# Nanobody edits against a polymerase nucleotidyl transferase domain

Target, a polymerase nucleotidyl transferase domain-containing protein from unclassified Deltaproteobacteria: MAPTKIRKIVEKFKVGLRKAGFPPVRVYLFGSHARNEARRDSDIDICLVSREFKRHKERYRSEAVYIAFRTDPSIQLVLADPEEFKSNRLSPLFSRIRKEAIAA

Starting nanobody, numbered sequentially: QVQLQESGGGLVQAGGSLRLSCAASGRTSLTVLMAWFRQTPGKEREFVAAILPKQNKKLYADSVKGRLTISRGNAKNTVSLQMNVLKPDDTAVYYCAARAKDGERIKLYWGQGTQVTVSS

Folding the sequences together gives this model.
């Protein structure tokens, strides 16, 4: 159960991505906000998943960081292509994200 | 992994100008964005301006648009905030911040702050 404030921030971020012409992305909230353990200075951890991140990932990263920053500076991003997101071997981070993430 | 040091704060009369500087050190090649925030006692930190240094793309809070200018500094791995037509409401501690890659995450790093005081 994500707090109303966090849901509004995430929705504003998704609108910002669309207005900037981002490709379709899946958006997942994870971390302390997804576990309902957040403190007042906790980052808002968001994972973006798109096959477009196989190509031009650094450009998309810079653009997403810019949009996140203008939305709420507490947003911390992870970008993944679908293969990275599903892989248990690439990073324990993605295994953790898949277990706790809330689709947003 | 990134350390930030602000300088250039001080006391100035309303209508005056100051130029703040922020020097980044450590693993500076991982920096995606640098920014300025400000904070008055009892309030949350307020976004002021940001720059993506590689793209020279800038963002400003509405409250400072037209009066404050963020830019890449003269020295390597620095950004500056030119502050013109200062008002008493601009009095605050100004913090430099950076978003930098740390593994798969893009973490936010903070400087220690520099005091700006605008007297009427």
């Amino acid at each position: 159960m994500a707090p109303t404030k966090i849901r509004k921030i995430v929705e504003k971020f998704k609108v910002g991505l669309r207005k900037a012409g981002f490709p379709p992305v899946r958006v997942y909230l994870f971390g302390s906000h997804a576990r309902n353990e957040a403190r007042r200075d906790s980052d808002i951890d968001i994972c973006l998943v798109s096959r477009e991140f196989k190509r031009h990932k650094e450009r998309y990263r810079s653009e997403a960081v810019y949009i996140a920053f203008r939305t709420d500076p507490s947003i911390q991003l992870v970008l993944a292509d679908p293969e990275e997101f599903k892989s248990n071997r690439l990073s324990p981070l993605f295994s953790r994200i898949r277990k706790e993430a809330i689709a947003a | 992994q990134v350390q930030l040091q602000e300088s250039g704060g001080g006391l100035v009369q309303a209508g005056g100008s100051l130029r703040l500087s922020c020097a980044a050190s450590g693993r500076t090649s991982l920096t995606v964005l640098m920014a300025w925030f400000r904070q008055t006692p009892g309030k949350e930190r307020e976004f002021v301006a940001a720059i993506l240094p590689k793209q020279n793309k800038k963002l400003y809070a509405d409250s400072v648009k037209g009066r404050l200018t963020i830019s890449r500094g003269n020295a390597k791995n620095t950004v500056s905030l030119q502050m013109n037509v200062l008002k008493p409401d601009d009095t605050a501690v100004y913090y430099c911040a950076a978003r930098a890659k740390d593994g798969e995450r893009i973490k936010l790093y903070w400087g220690q702050g520099t005091q700006v005081t605008v007297s009427s």

All structures and effects on binding described here came from computation, not experiment.

## Lys101→Leu

The nanobody's CDR3 residue Lys101 formed a salt bridge with target Glu58 but also lay against the like-charged Arg61. Predicted engagement of the target intensified with leucine, and this design became the running best. Leu101 still touched Arg61, so relieving the repulsion probably outweighed losing the bridge.

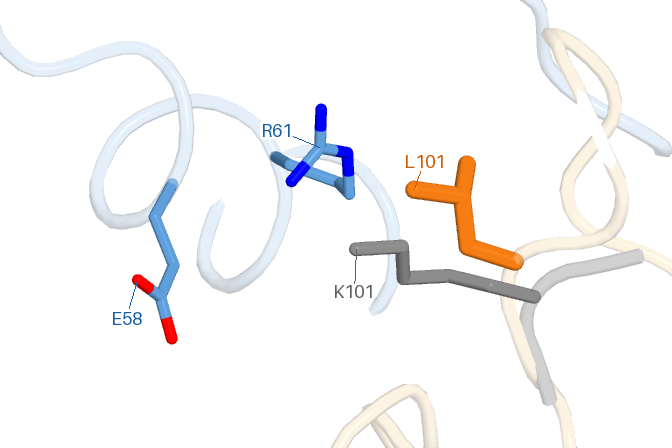
Lys101→Leu beside target Glu58 and Arg61, with the old side chain gray, the new one orange and target residues blue. Here and below, any dashes link polar atoms that lie close in one sampled model; only those that persist from model to model count as bonds in the text.

## Leu52→Ala

Leu52, in CDR2, rested on target Tyr66. The computed outcome against the running best was a large loss. Alanine hardly reached the ring, which likely left a hydrophobic surface uncovered.

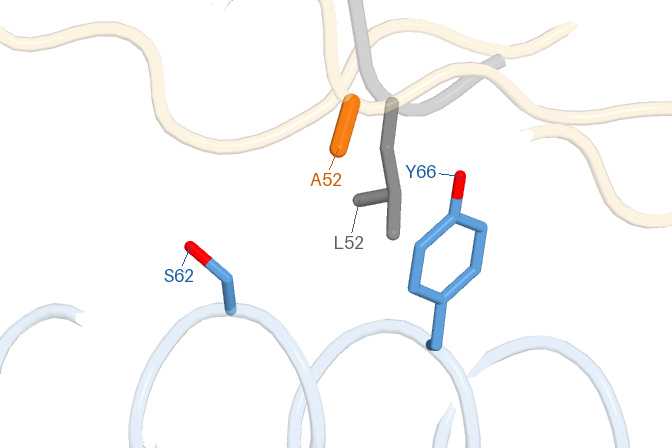
Leu52→Ala with target Ser62 and Tyr66.

## Arg99→Leu

Arg99, in CDR3, lay along target Val65, Phe69 and Gln76 and hydrogen-bonded to the backbone of Pro73 and Ile75. Leucine greatly reduced predicted binding. It kept only the Phe69 contact, presumably because a short nonpolar side chain could neither span the site nor donate hydrogen bonds.

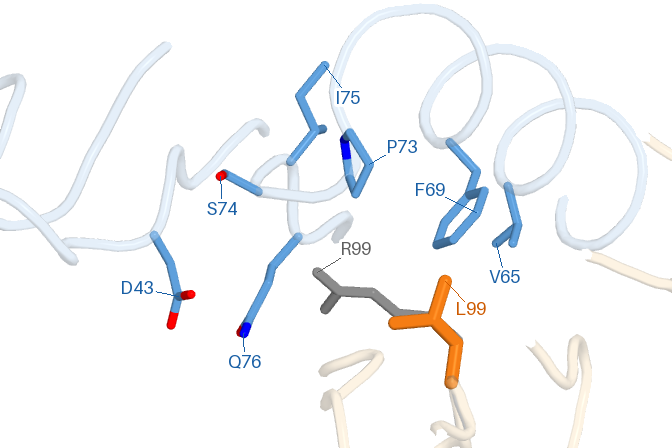
Arg99→Leu with target Val65, Phe69, Pro73, Ile75 and Gln76.

## Leu33→Phe + Leu59→Asn + Glu104→Pro + Arg105→Phe

Leu33 (CDR1) touched target Val65 and Phe69, and Leu59 (CDR2) touched Phe69 and Arg70. In CDR3, Glu104 hydrogen-bonded to target Ser91 and met Leu93 and Phe94, while Arg105 paired with Asp45 near Leu93 and Arg96. Modelled engagement waned sharply. The nanobody could not be placed reliably, leaving no contacts to interpret and no single edit to blame.

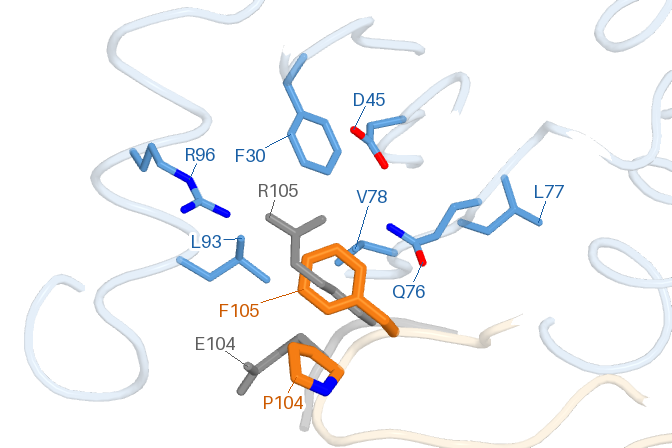
Arg105→Phe + Glu104→Pro near target Asp45, Leu93 and Arg96.

## Val32→Ile + Lys57→Arg + Glu104→Tyr + Lys107→Arg

Val32 (CDR1) touched target Arg61, Ser62 and Val65, and the nanobody's Lys57 (CDR2) touched Tyr66. Glu104 met target Ser91, Leu93 and Phe94, and Lys107 (CDR3) grazed Gln76. The predicted outcome was a gain, and all four edits were carried forward.

Ile32 and Arg107 kept their predecessors' contacts. Arg57 added a salt bridge to target Glu63, though near the like-charged Arg70, and Tyr104 settled against Leu90, Ser91 and Phe94. An aromatic ring plausibly suited that largely nonpolar patch, but its contribution was not isolated.

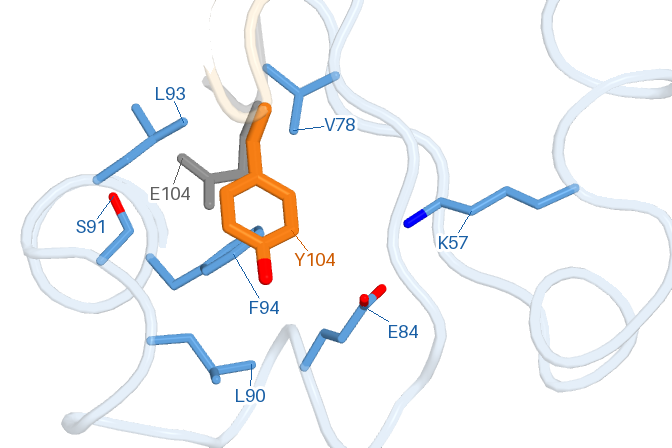
Glu104→Tyr among target Leu90, Ser91, Leu93 and Phe94.

## Arg105→Ile

Arg105 formed a salt bridge with target Asp45 and touched Leu93, close to the positive Arg96. Isoleucine improved predicted binding and joined the running best. It nestled against target Gln76, Val78 and Leu93, suggesting that nonpolar packing without repulsion was worth more than the charge pair.

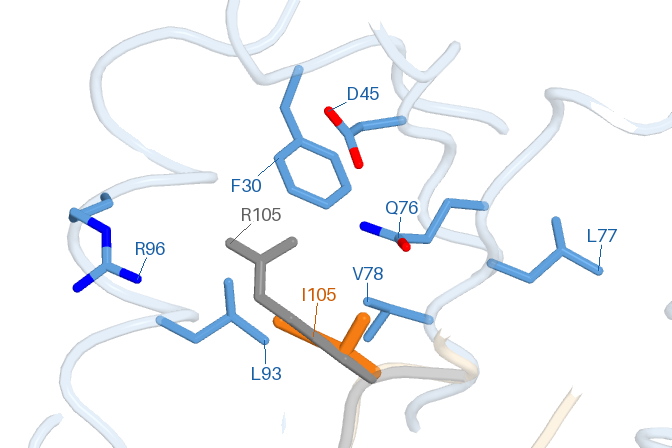
Arg105→Ile with target Asp45, Gln76, Val78, Leu93 and Arg96.

## Leu33→Phe

Leu33 sat against Val65 and Phe69 on a target helix. Computed engagement fell steeply with phenylalanine. The ring touched the same residues, but the nanobody's Ile32 lost target Ser62, Ala35 lost Phe69, and Lys58 lost its backbone hydrogen bond to Tyr66. The added bulk may have displaced these neighbors.

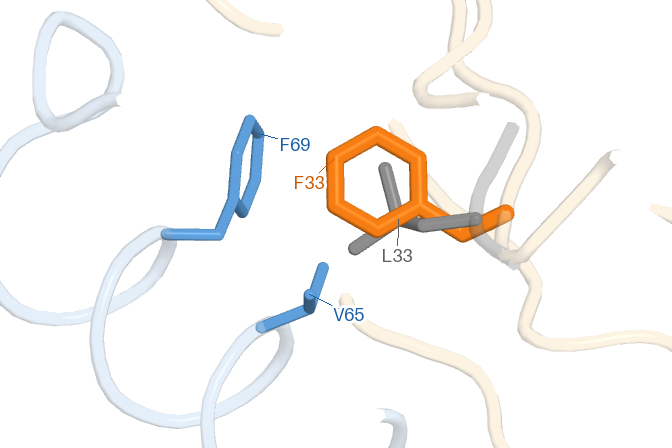
Leu33→Phe against target Val65 and Phe69.

## Gln55→Asn

Gln55, in CDR2, hydrogen-bonded to target Ser62. The predicted outcome was a wash, and glutamine stayed. The shorter asparagine made no lasting contact, so that bond seemed to contribute little.

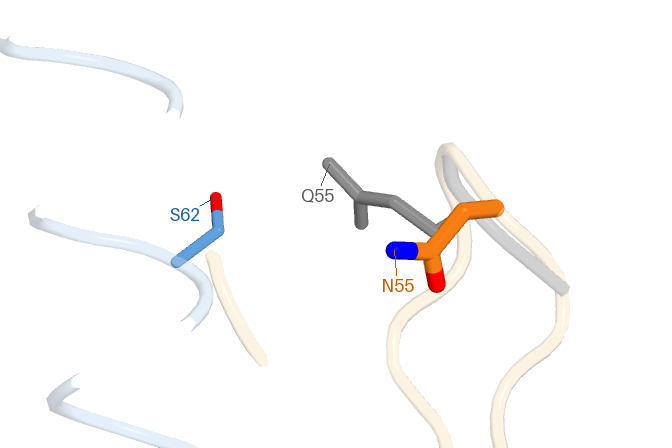
Gln55→Asn near target Ser62.

## Leu33→Trp

Tryptophan replaced the leucine that met target Val65 and Phe69. It reduced modelled binding severely. Trp33 retained both contacts, but the nanobody's Ala35 and Phe37 came off target Phe69, and Ile32 came off Ser62. As with phenylalanine, the site appeared too tight for a ring.

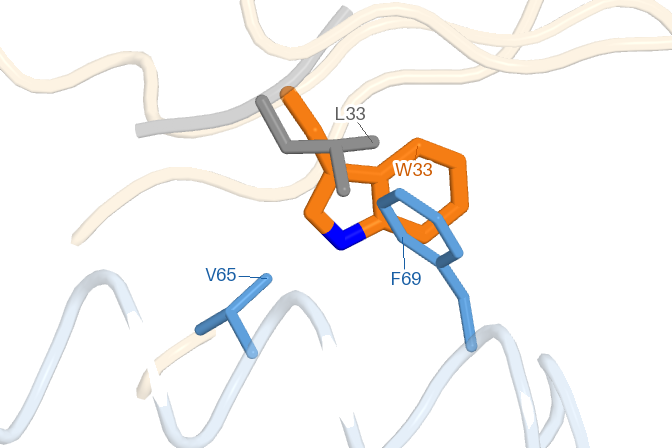
Leu33→Trp against target Val65 and Phe69.

## Arg99→Tyr

Arg99 linked target Val65, Phe69 and Gln76 to the backbone at Pro73 and Ile75. Predicted engagement waned with tyrosine. It kept all but the Gln76 contact, which may explain why it cost less than leucine. Its rigid ring seemed to shift the fit, however: among other changes, the nanobody's Lys58 and Leu59 lost contact with target Tyr66.

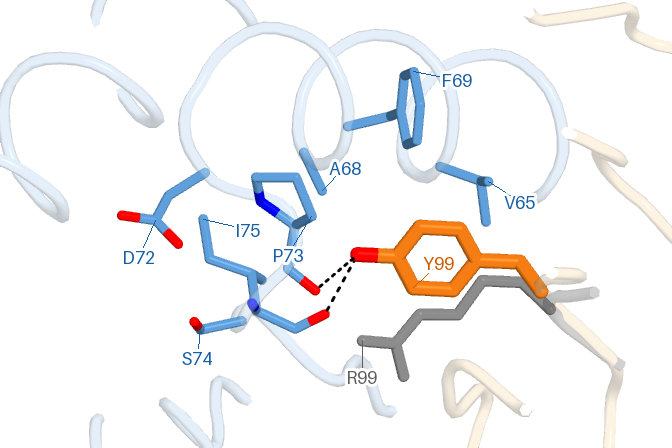
Arg99→Tyr with target Val65, Phe69, Pro73 and Ile75.

## Ile32→Thr

Ile32 covered target Arg61, Ser62 and Val65. The computed outcome was a loss. Threonine only brushed Arg61 and Val65, and the bond from the nanobody's Lys58 to target Tyr66 disappeared. A smaller, more polar side chain probably covered the helix less well.

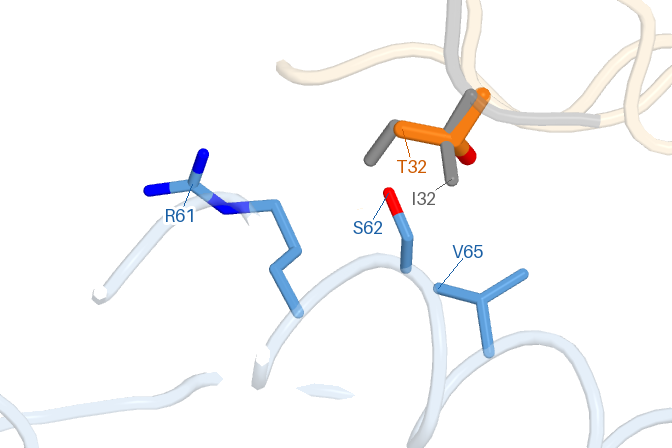
Ile32→Thr with target Arg61, Ser62 and Val65.

## Arg57→Lys + Lys58→Thr + Arg99→Lys + Tyr104→Arg

Arg57 met target Glu63 and Tyr66, Lys58 made a backbone hydrogen bond with Tyr66, and Arg99 reached the Pro73 and Ile75 backbone. Tyr104 now touched target Glu84, Ser91 and Phe94. Together the edits reduced predicted binding.

Thr58 and Lys99 preserved the hydrogen bonds, but position 57 lost target Glu63 and position 99 lost Gln76. Arg104 gained a salt bridge to Glu84 while approaching the target's own positive Lys57. Any of these changes could have contributed.

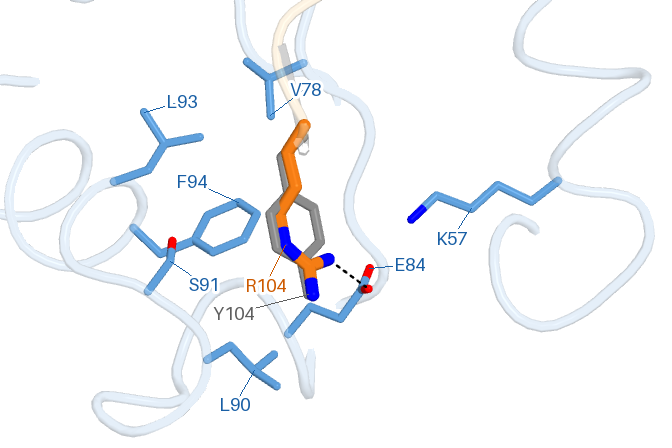
Tyr104→Arg with target Lys57, Glu84, Ser91 and Phe94.

## Ile32→Tyr + Leu59→Met + Leu101→Gln + Tyr104→Met

Ile32 and Leu101 both touched target Arg61, Leu59 spanned Tyr66, Phe69 and Arg70, and Tyr104 met Glu84, Ser91 and Phe94. Modelled engagement dropped sharply.

Tyr32 added a hydrogen bond to target Glu58, and Met59 kept leucine's contacts. Gln101 scarcely reached Arg61, and Met104 shifted to Leu93 and Phe94. Elsewhere, the nanobody's Lys54 lost its salt bridge to target Glu58, Lys58 lost Tyr66, and Arg99 lost Phe69. The cost could not be traced to one edit.

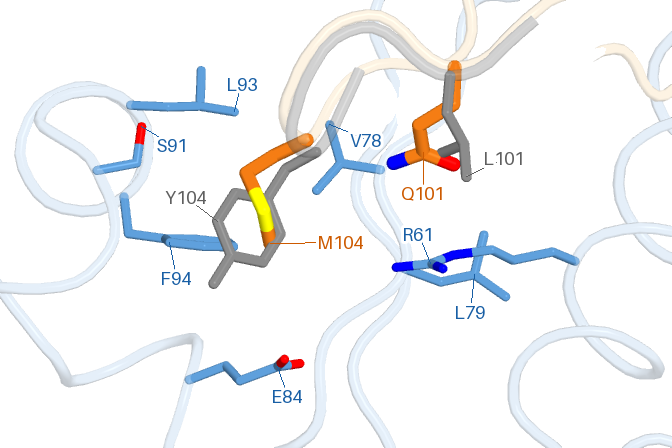
Tyr104→Met + Leu101→Gln with target Arg61, Glu84, Leu93 and Phe94.

## Leu33→Arg + Ala35→Leu + Ala50→Asn + Ile106→Phe

Leu33, Ala35 (CDR1) and Ala50 (CDR2) surrounded target Phe69. Ile106 (CDR3) touched target Arg61, Val65 and Leu77, and its backbone hydrogen-bonded to that of Leu77. The predicted outcome was a large loss, with no dependable model of the complex. Added bulk and polarity around Phe69 were a plausible but unconfirmed cause.

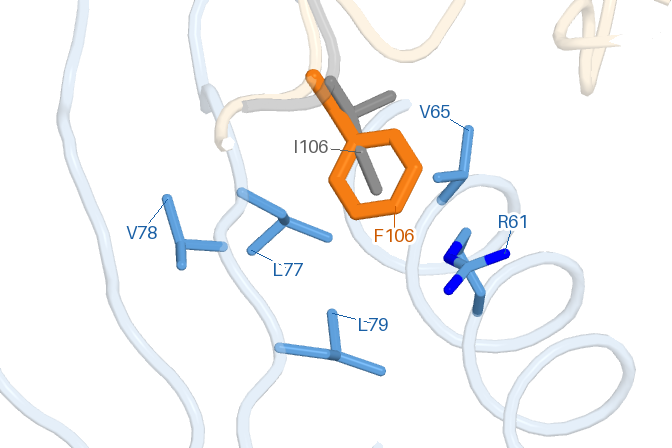
Ile106→Phe, laid onto the earlier design's pose, with target Arg61, Val65 and Leu77.

## Arg57→His

Arg57 paired with target Glu63 and leaned on Tyr66. Histidine did essentially nothing to predicted binding, and arginine stayed. His57 kept only the Tyr66 contact, suggesting that the salt bridge was dispensable.

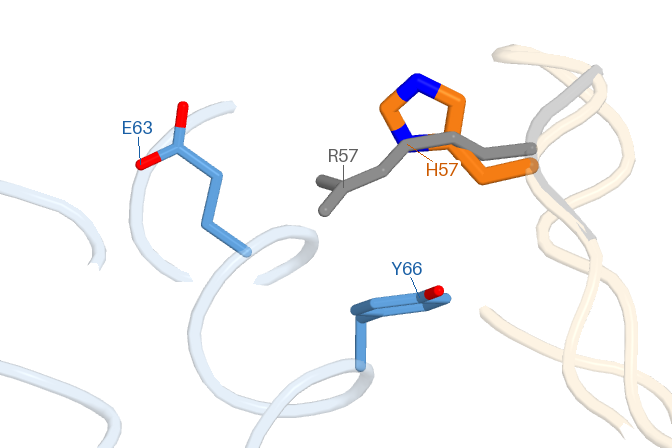
Arg57→His with target Glu63 and Tyr66.

## Arg107→Thr

Arg107 only grazed target Gln76. Computed engagement persisted about unchanged, and the edit was not kept. Threonine was equally peripheral, so side-chain length and charge probably mattered little here.

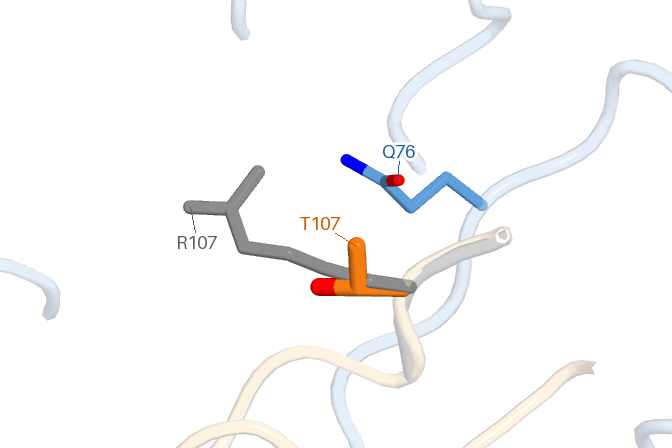
Arg107→Thr near target Gln76.

## Ile105→Phe

Ile105 fitted against target Gln76, Val78 and Leu93. The modelled outcome was a loss. Phenylalanine kept those contacts and added target Phe30, so the contacts did not explain the decline. The site may prefer a compact, branched shape.

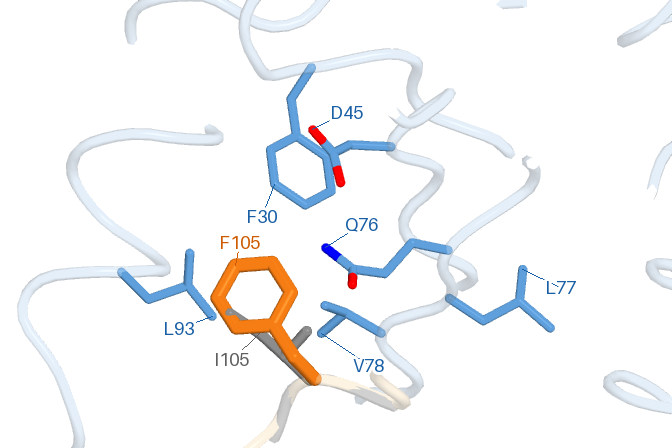
Ile105→Phe with target Phe30, Gln76, Val78 and Leu93.

## Arg57→Tyr

Tyrosine replaced the arginine that met target Glu63 and Tyr66. Predicted binding hardly moved, and arginine stayed. Tyr57 still touched Tyr66, although the salt bridge and the neighboring Lys58 hydrogen bond were gone. As with histidine, contact with Tyr66 seemed sufficient.

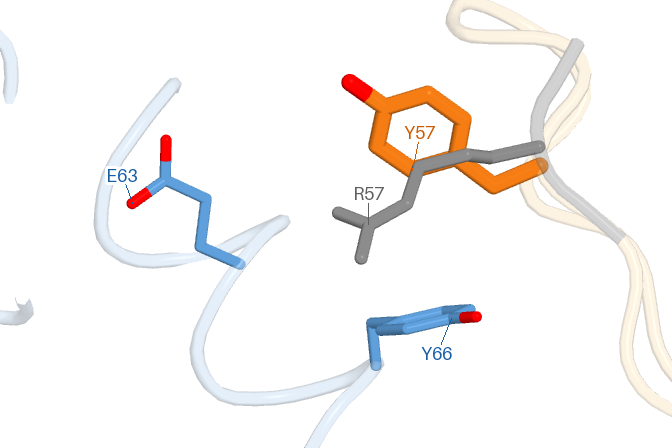
Arg57→Tyr with target Glu63 and Tyr66.

## Final design

The best design overall carried Val32→Ile + Lys57→Arg + Lys101→Leu + Glu104→Tyr + Arg105→Ile + Lys107→Arg. It was predicted to bind far better than the starting nanobody, with a confidently modelled interface.

Final sequence: QVQLQESGGGLVQAGGSLRLSCAASGRTSLTILMAWFRQTPGKEREFVAAILPKQNRKLYADSVKGRLTISRGNAKNTVSLQMNVLKPDDTAVYYCAARALDGYIIRLYWGQGTQVTVSS

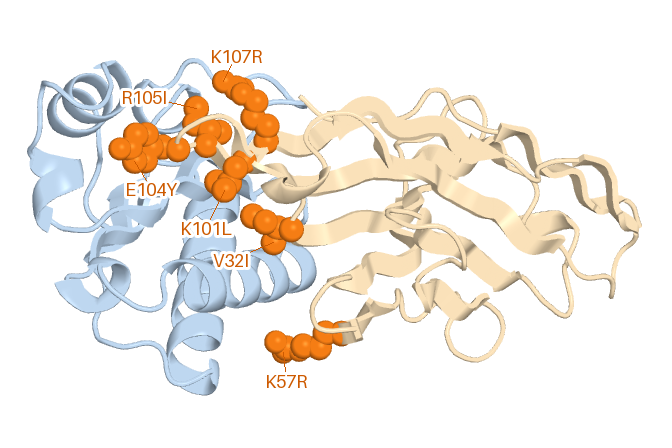
The final complex, with the target pale blue, the nanobody pale orange and side chains that differ from the start as orange spheres.

## What the target wants from a binder

The predictions favored close nonpolar coverage of the target helix bearing Arg61, Val65, Tyr66 and Phe69. On the nanobody, that meant isoleucine over threonine at 32, leucine at 33 and 52, and leucine over lysine at 101. Ala35, Phe37, Phe47, Ala50 and Leu59 completed the enclosure of target Phe69, though none was tested alone.

In CDR3, the predictions favored arginine at 99, long and flexible enough to hydrogen-bond to the target backbone at Pro73 and Ile75, and isoleucine at 105 against target Val78 and Leu93. Ile106 paired with the target strand at Leu77, and Tyr104 covered Phe94, but neither contribution was isolated. Positions 55, 57 and 107 tolerated the single edits tried.

The predictions argued against aromatic rings at 33, 99 and 105, shortening 52 or 99, and positive charge beside target Arg61 or Arg96, even where it supplied a salt bridge.